A methionine sat midway along a surface helix of the target, offering a flexible, nonpolar side chain between acidic neighbours. That helix, a second helix and nearby loops formed the binding site on molybdenum cofactor guanylyltransferase from Opacimonas viscosa. The binder was a helical miniprotein of 86 residues. All structures and binding effects described here were computed, and would need experiments to confirm them.

Target sequence: MMHITGVVLAGGKSQRMGQNKAYLQRFDQSMLDFTVALLTATGIDRVVINTNQPHPLHYQRIADIHPDCGPLAGIHAAMHTYIGQTDALLCMPIDMPCMQVQWLQNLLNQGKRTRRFVHVANHPLPLFVPCTDSIFMDLTERVTSAQGLGVQQFVQAHGADLITLDVDDAWTNTNTPDQWERALEKISG

Starting binder sequence: HRSPRRERRERRAFYRRLRRLRREFTPDSGDIDEAYEKALAVYRDLQREMRRRRFRREMRAIADAFLKILRARLRRLERLRREQQQ

The predicted pose of the binder on its target:
């Protein structure tokens, strides 16, 4: 049985949003709580929050070991913590209020079958990440040298299964208050 | 005090050593005891190397990552040895 750890990438603050995206409210639930709930609903029993800020006591927090390396810093910190204890990570950004459990389940099912990186074409996150020795060593080299820090570059170096589907609002990132309001209107209706 | 050229040479030598150690460590004859002893030897060799050299932060982080891999493999192989003897 393959063990998978869910990783919520909650690092950094968006200047365009004016606040930490993790605490934005999706109806009566924070984006942090919503994202954890999505990962839990897929059957993942270990969900950790990647952030350099204190978080509520209910969630396990993993801070970046090598900060200022974008999303790879969080992926690396989680893999560093759980190498040998988990077979893969499912890494989820915090800014997708329209995401649905079924799409995350599709990524997991493909990744469990092939044990390769998995993401939707043209959307390098959410990302299924195999926790192999070669991937961990490469990731460590990138974050320690601060070179090759693009998620897509990293994934391409190891190969990925790309899911091609009619991507709808589920993969919508919200980077501005207007995008946030539009996303909420779509899912409320 | 070290020149940039000397630093690059030392970094390349370190990475060559790590690649060699990884190849010596990799898989797997199917003999659990042999695999365990090989992994343990590589682990001890790298620990000794890290104590004897003044590693830059980057090289130390990479060596520490490899030690974590080796520890995880040793724990797995030890479990397999116990299961094989039952």
């Amino acid at each position: 049985m393959m063990h998978i750890t869910g990783v919520v990438l909650a690092g950094g603050k968006s200047q365009r949003m004016g606040q930490n995206k993790a605490y934005l409210q999706r109806f009566d639930q924070s984006m942090l709580d919503f994202t954890v709930a999505l990962l839990t609903a897929t059957g993942i029993d270990r969900v950790v929050i990647n952030t350099n800020q204190p978080h509520p006591l209910h969630y396990q927090r993993i801070a970046d070991i090598h900060p200022d390396c974008g999303p790879l810093a969080g992926i690396h910190a989680a893999m560093h913590t759980y190498i040998g204890q988990t077979d893969a990570l499912l890494c989820m950004p915090i800014d997708m209020p329209c995401m649905q459990v079924q799409w995350l389940q599709n990524l997991l099912n493909q990744g469990k079958r092939t044990r390769r990186f998995v993401h939707v074409a043209n959307h390098p996150l959410p990302l299924f990440v195999p926790c192999t020795d070669s991937i961990f060593m490469d990731l460590t080299e990138r974050v320690t040298s601060a070179q090759g820090l693009g998620v897509q570059q990293f994934v391409q170096a190891h190969g990925a299964d790309l899911i091609t589907l009619d991507v709808d609002d589920a993969w919508t990132n919200t980077n501005t208050p207007d995008q946030w309001e539009r996303a909420l209107e779509k899912i409320s209706g | 005090h070290r020149s940039p050229r000397r630093e690059r040479r030392e970094r390349r030598a370190f990475y060559r050593r790590l690649r060699r150690l990884r190849r010596e460590f990799t898989p797997d004859s199917g003999d659990i005891d042999e695999a365990y002893e090989k992994a343990l030897a590589v682990y001890r060799d790298l620990q000794r190397e890290m104590r004897r050299r003044r590693f830059r932060r980057e090289m130390r982080a990479i060596a520490d990552a490899f030690l974590k891999i080796l520890r995880a493999r040793l724990r797995r192989l030890e479990r397999l040895r116990r299961e094989q003897q039952q």

The starting binder, which was the first working design, laid its third helix along the target from D133 to S145, past the methionine, M137. It also reached the target's H80 and I83.

The first candidate changed I to T at position 62, in the binder's third helix, where isoleucine rested against the target's E141. It came out far behind in the prediction and was dropped. No reliable bound arrangement emerged, so any reason was tentative, but threonine may have been too small and polar for this spot.

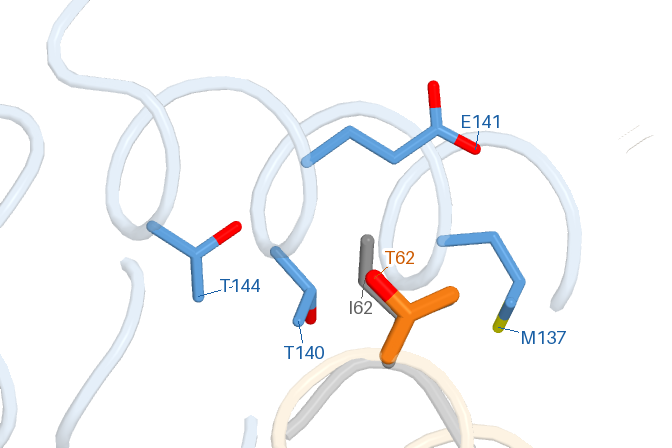
I to T at position 62, overlaid on the earlier design's pose, with the old side chain gray, the new one orange and target residues M137, T140, E141 and T144 blue. Throughout, dashed lines are the polar contacts of just the one model drawn; a bond that most other predictions lack is treated as absent in the text.

In the binder's first helix, R to H at position 12 replaced an arginine that had no lasting contact with the target. Predicted binding was essentially unchanged, and arginine stayed. Histidine made no regular contact either, which probably explained the indifference.

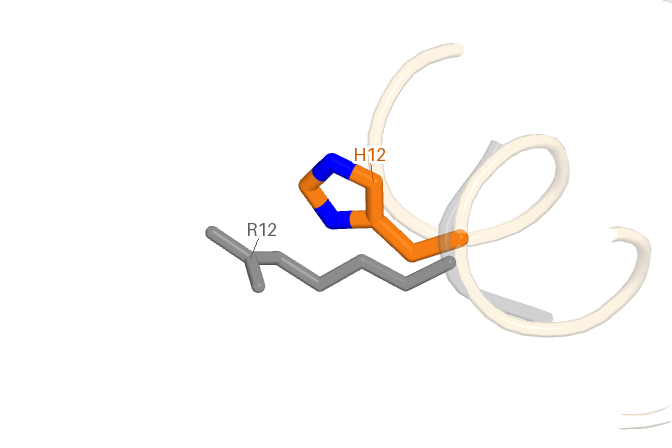
R to H at position 12, with no target residue near enough to draw.

Further along that helix, R to Q at position 19 replaced another arginine without a stable partner. This was a predicted gain, and the candidate became the working design. Glutamine only grazed the target's M137, but the binder's Y15, R22 and K68 gained contacts with the target's M137, S134 and F136, respectively. A shorter, neutral side chain may have let this arginine-rich helix settle more closely, making the benefit largely indirect.

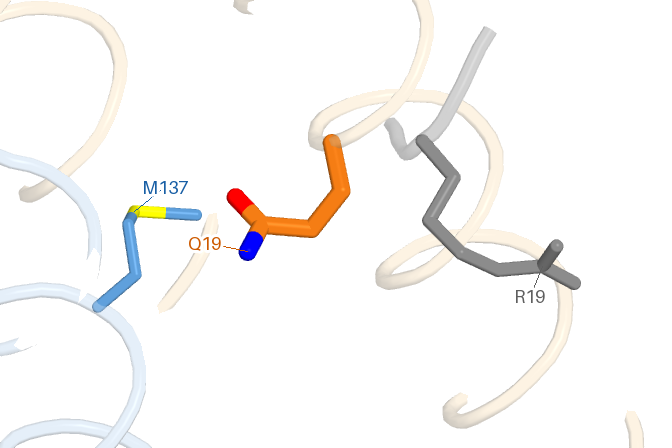
R to Q at position 19, beside the target's M137.

The change of R to E at position 22 reversed the charge of a first-helix residue lying against the target's D133 and S134. The prediction came out about level, so the change was not kept. Glutamate still touched D133, bringing two negative charges together. The binder's Y15 gained a hydrogen bond to the target backbone at D138, while its I62 and K68 lost contact with the target's T140 and F136. These effects may have roughly cancelled.

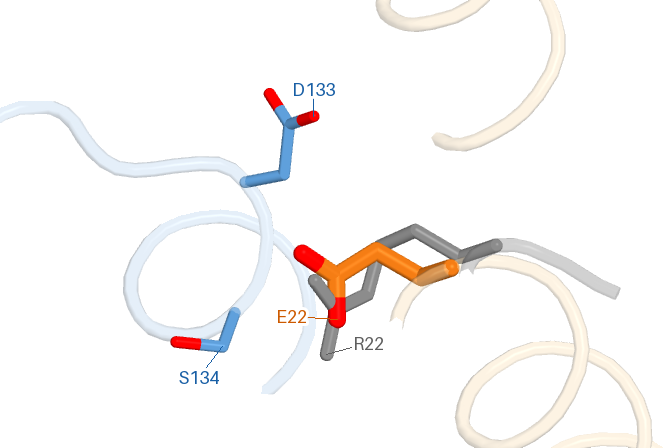
R to E at position 22, with the target's D133 and S134.

In the third helix, D to L at position 64 replaced an aspartate that did not consistently reach the target. It was expected neither to help nor to hurt, and was set aside. Leucine found no partner either. Hydrogen bonds appeared from the binder's R11 to the target's T144 and from its Y15 to the target's D138 backbone, showing that extra contacts did not always mean a better prediction.

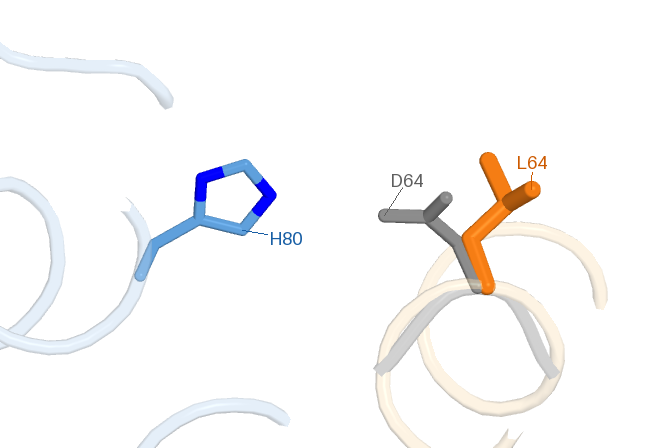
D to L at position 64, with the target's H80.

Next door, A to S at position 65 added a hydroxyl to a small side chain nestled against the target's F136 and T140. The change was predicted to diminish binding, and alanine remained. Serine kept both contacts and even hydrogen-bonded to T140, although the binder's K68 lost touch with the target's F136. The new bond may not have repaid the cost of taking a hydroxyl out of water.

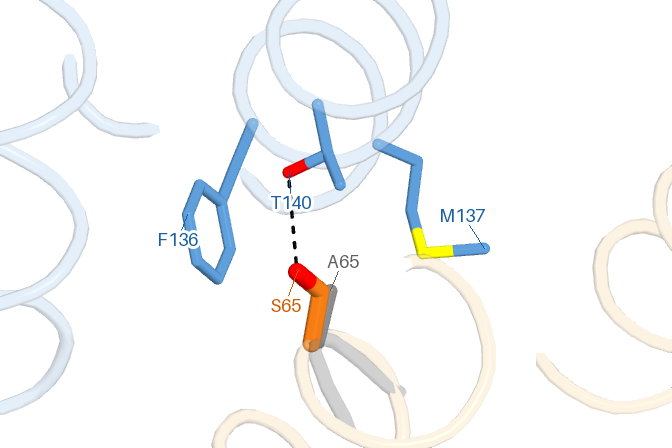
A to S at position 65, with the target's F136, M137 and T140.

Another candidate changed F to L at position 66, where the binder's aromatic ring lay against the target's M137. A predicted loss followed, and phenylalanine was retained. Leucine scarcely reached the methionine. The binder's R11 also lost its salt bridge to the target's E141, and its Y15 and R22 lost contact with the target's M137 and S134. The ring probably both covered the methionine and helped position the first helix.

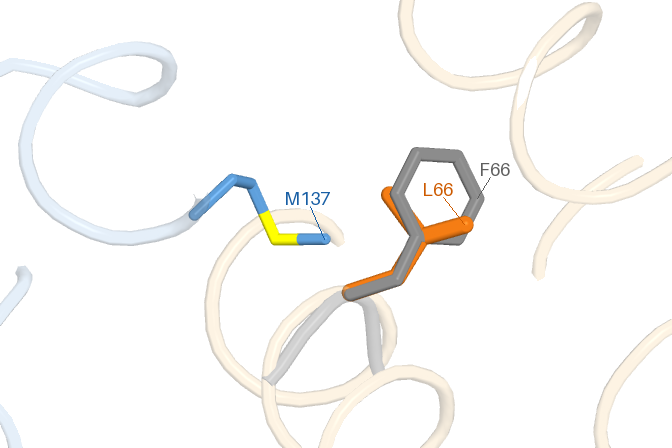
F to L at position 66, beside the target's M137.

The change of I to L at position 62 reshaped a side chain that by then touched the target's T140 and E141. This candidate came out ahead in the prediction and became the working design, carrying Q19 with it. Leucine touched the same two residues, so the contacts did not explain the gain. Its greater preference for helices, or a subtly different fit, may have contributed.

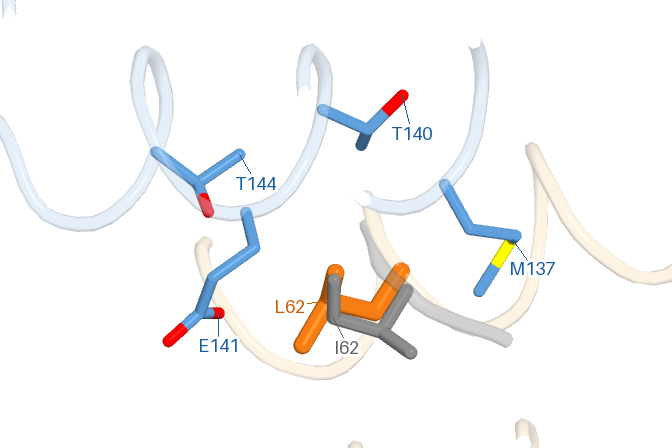
I to L at position 62, with the target's M137, T140, E141 and T144.

At the same site, L to F at position 62 put a ring where leucine met the target's T140 and E141. It was expected to hurt badly and was discarded. Phenylalanine additionally reached the target's M137, but the binder's Y15 and L18 lost that methionine, and its R11 lost the salt bridge to the target's E141. The larger side chain seemed to crowd the first helix away.

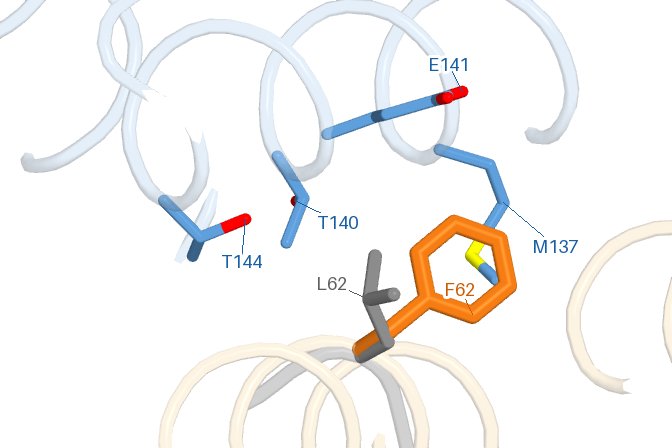
L to F at position 62, with the target's M137, T140, E141 and T144.

One residue earlier in the third helix, A to I at position 61 enlarged a side chain that touched only the target's T144. The change was predicted to boost binding and joined Q19 and L62 in the working design. Isoleucine kept T144 and reached the target's loop residues I65 and H66. The binder's R57 now hydrogen-bonded to the backbone of that I65, and its E58 to H66. Its R11 also met the target's T144, though its L62 lost the target's E141. The added nonpolar bulk probably filled a gap and extended the interface to the loop.

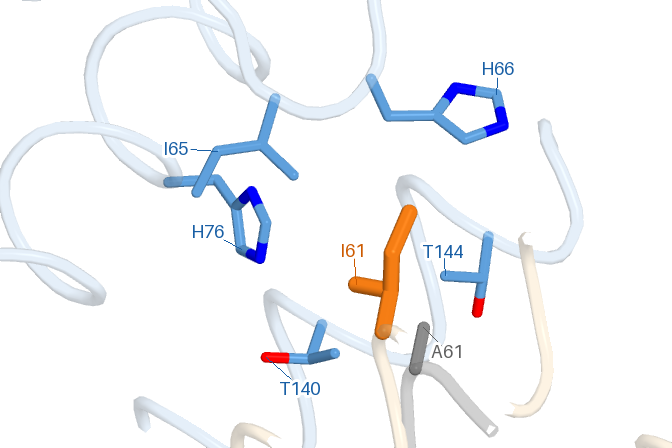
A to I at position 61, with the target's I65, H66, H76, T140 and T144.

Back in the first helix, L to Y at position 18 altered a residue resting on the target's M137. The predicted loss was large, so leucine stayed. Tyrosine still touched the methionine. The binder's D64 gained a hydrogen bond to the target's H80 and its A65 reached M137, while its R22 lost the target's S134. These contacts did not readily explain so large a loss, though the bulky ring may have shifted how the helices sat.

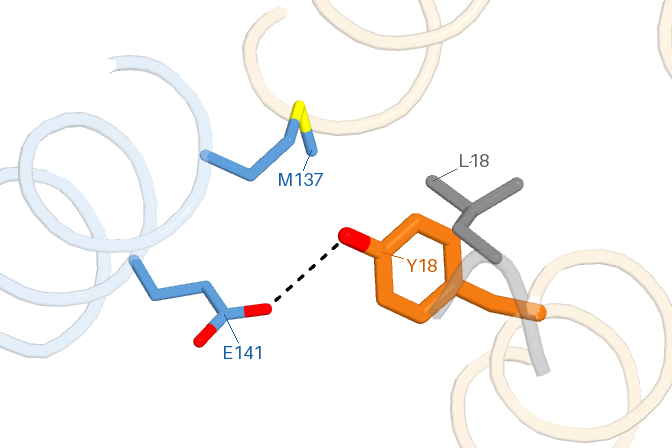
L to Y at position 18, with the target's M137 and E141.

The change of I to H at position 69 replaced a third-helix residue that met the target's D133, F136 and M137. It was predicted to diminish binding sharply and was not adopted. The binder could no longer be placed on the target with confidence. A flat, polar ring was plausibly a poor match for the greasy surface of the phenylalanine and methionine.

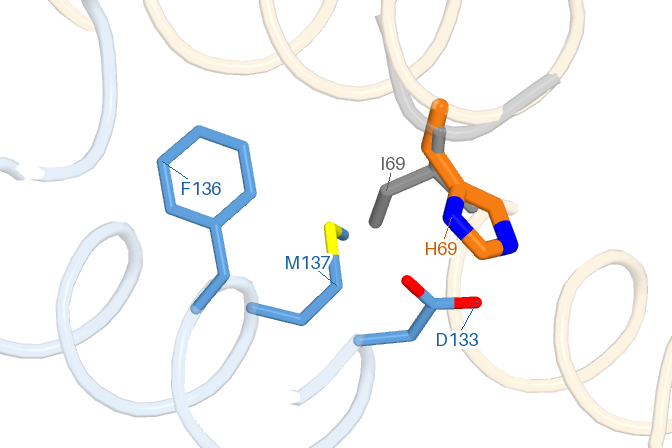
I to H at position 69, overlaid on the earlier design's pose, with the target's D133, F136 and M137.

With I to V at position 69, the side chain facing those same three target residues was shortened by one carbon. The prediction hardly moved, and isoleucine was kept. Valine preserved all three contacts, suggesting that branched, nonpolar character mattered more here than exact length.

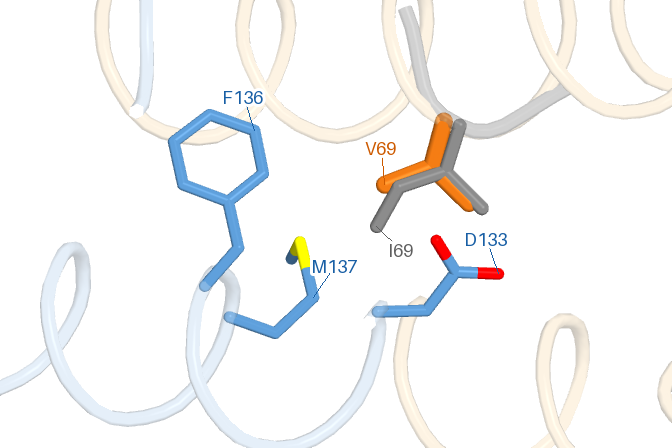
I to V at position 69, with the target's D133, F136 and M137.

The change of R to H at position 12 then came up again, with the arginine still lacking a regular partner. The candidate ran about even with the working design and was left behind. Histidine brushed the target's E141, apparently too lightly to matter.

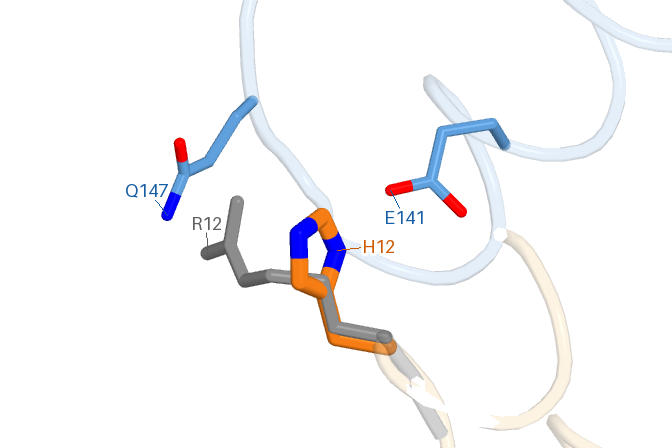
R to H at position 12, with the target's E141 and Q147.

A turn further along, R to L at position 16 removed a charge that had no persistent contact with the target. No real effect was predicted, and the working design stood. Leucine did not engage the target either. The binder's R12 gained a salt bridge to the target's E141, perhaps too exposed to water to add much.

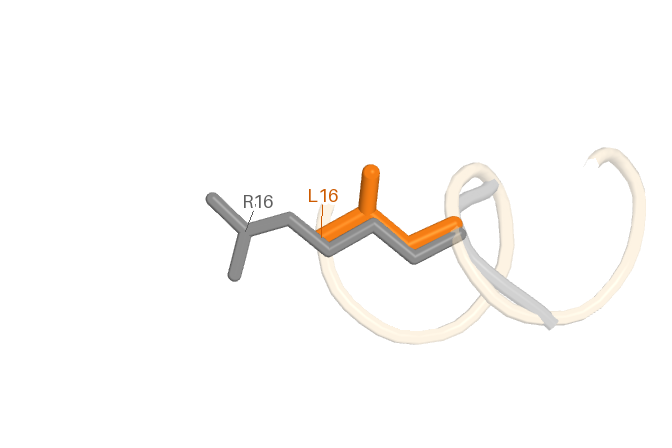
R to L at position 16, with no target residue near enough to draw.

The change of L to I at position 62 restored the starting residue where leucine now touched only the target's T140. Predicted binding held about steady, and leucine remained. Isoleucine met the target's T140 and T144. Around the target's M137, the binder's Y15 gained a hydrogen bond to the backbone and its Q19 gained contact, while its L18 lost contact. Leucine's earlier advantage therefore seemed to depend on its surroundings, which now included the binder's I61.

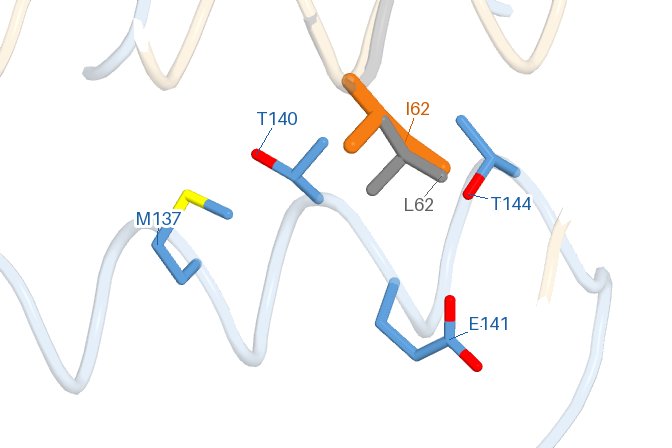
L to I at position 62, with the target's M137, T140, E141 and T144.

Another candidate changed A to L at position 65, where the binder's alanine lay against the target's F136 and T140. It came out far behind in the prediction and was rejected. No dependable bound structure was obtained. Taken with the serine result, this suggested a tight space with little room for more than a methyl group.

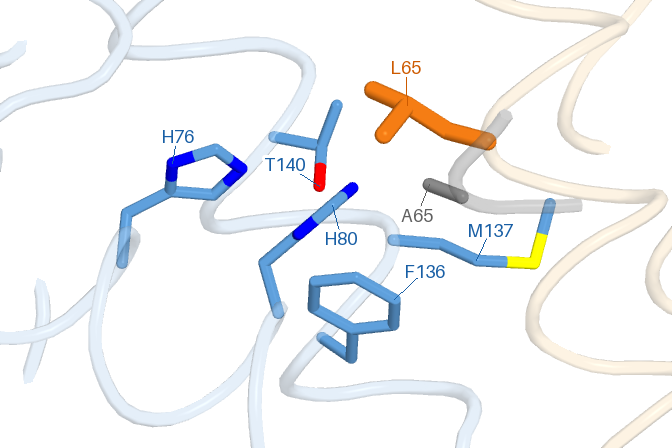
A to L at position 65, with the target's H76, H80, F136, M137 and T140.

The change of I to T at position 61 put a smaller, polar residue where isoleucine spanned the target's I65, H66 and T144. It was expected to hurt, and isoleucine stayed. Threonine only skimmed the target's H66, T140 and T144. The loop hydrogen bonds from the binder's R57 and E58 vanished, as did its R11 contact with T144. Renewed contact between the binder's L62 and the target's E141, and a salt bridge from the binder's R73 to the target's D133, evidently did not compensate. Like alanine, threonine probably lacked the nonpolar reach to hold the loop.

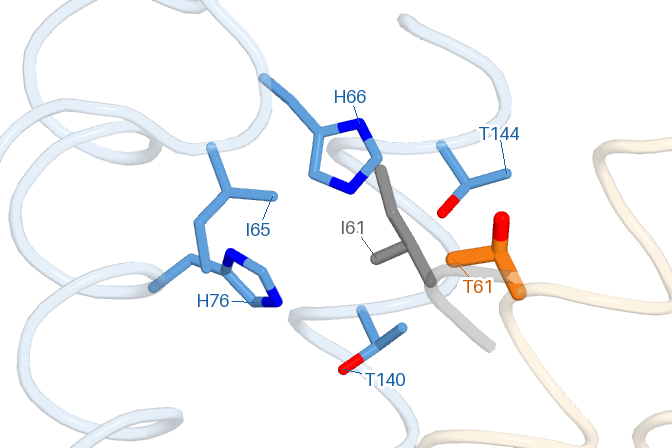
I to T at position 61, with the target's I65, H66, H76, T140 and T144.

The best design overall combined R to Q at position 19, A to I at position 61 and I to L at position 62. It came out far ahead of the start in the prediction, with a confidently modelled interface.

Final binder sequence: HRSPRRERRERRAFYRRLQRLRREFTPDSGDIDEAYEKALAVYRDLQREMRRRRFRREMRILADAFLKILRARLRRLERLRREQQQ

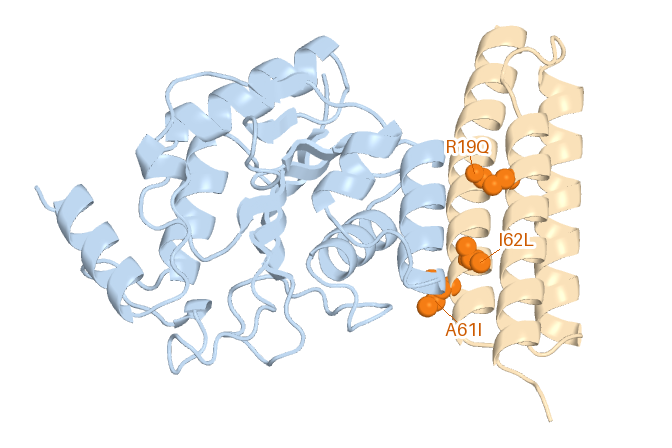
The whole final complex, with the target pale blue, the binder pale orange and the side chains that differ from the start as orange spheres.

The predictions favored a binder whose third helix presented a carefully sized nonpolar face. That meant isoleucine at position 61 to link the target's T144 with its I65 and H66, supported by hydrogen bonds from the binder's R57 and E58. Position 62 suited leucine or isoleucine against the target's T140, position 65 suited alanine, and position 69 suited isoleucine or valine over the target's F136 and M137. Phenylalanine was preferred to leucine at position 66, although it was not among the final design's direct contacts, and the binder's K68 met the target's H80 and I83.

On the binder's first helix, the favored arrangement had Y15 and L18 covering the target's M137, R11 paired with the target's E141, and glutamine in place of arginine at position 19. The changes tried at binder positions 12, 16, 22 and 64 mattered little. The predictions argued against polar side chains at positions 61, 62, 65 and 69, aromatic bulk at 18 and 62, and anything larger than alanine at 65.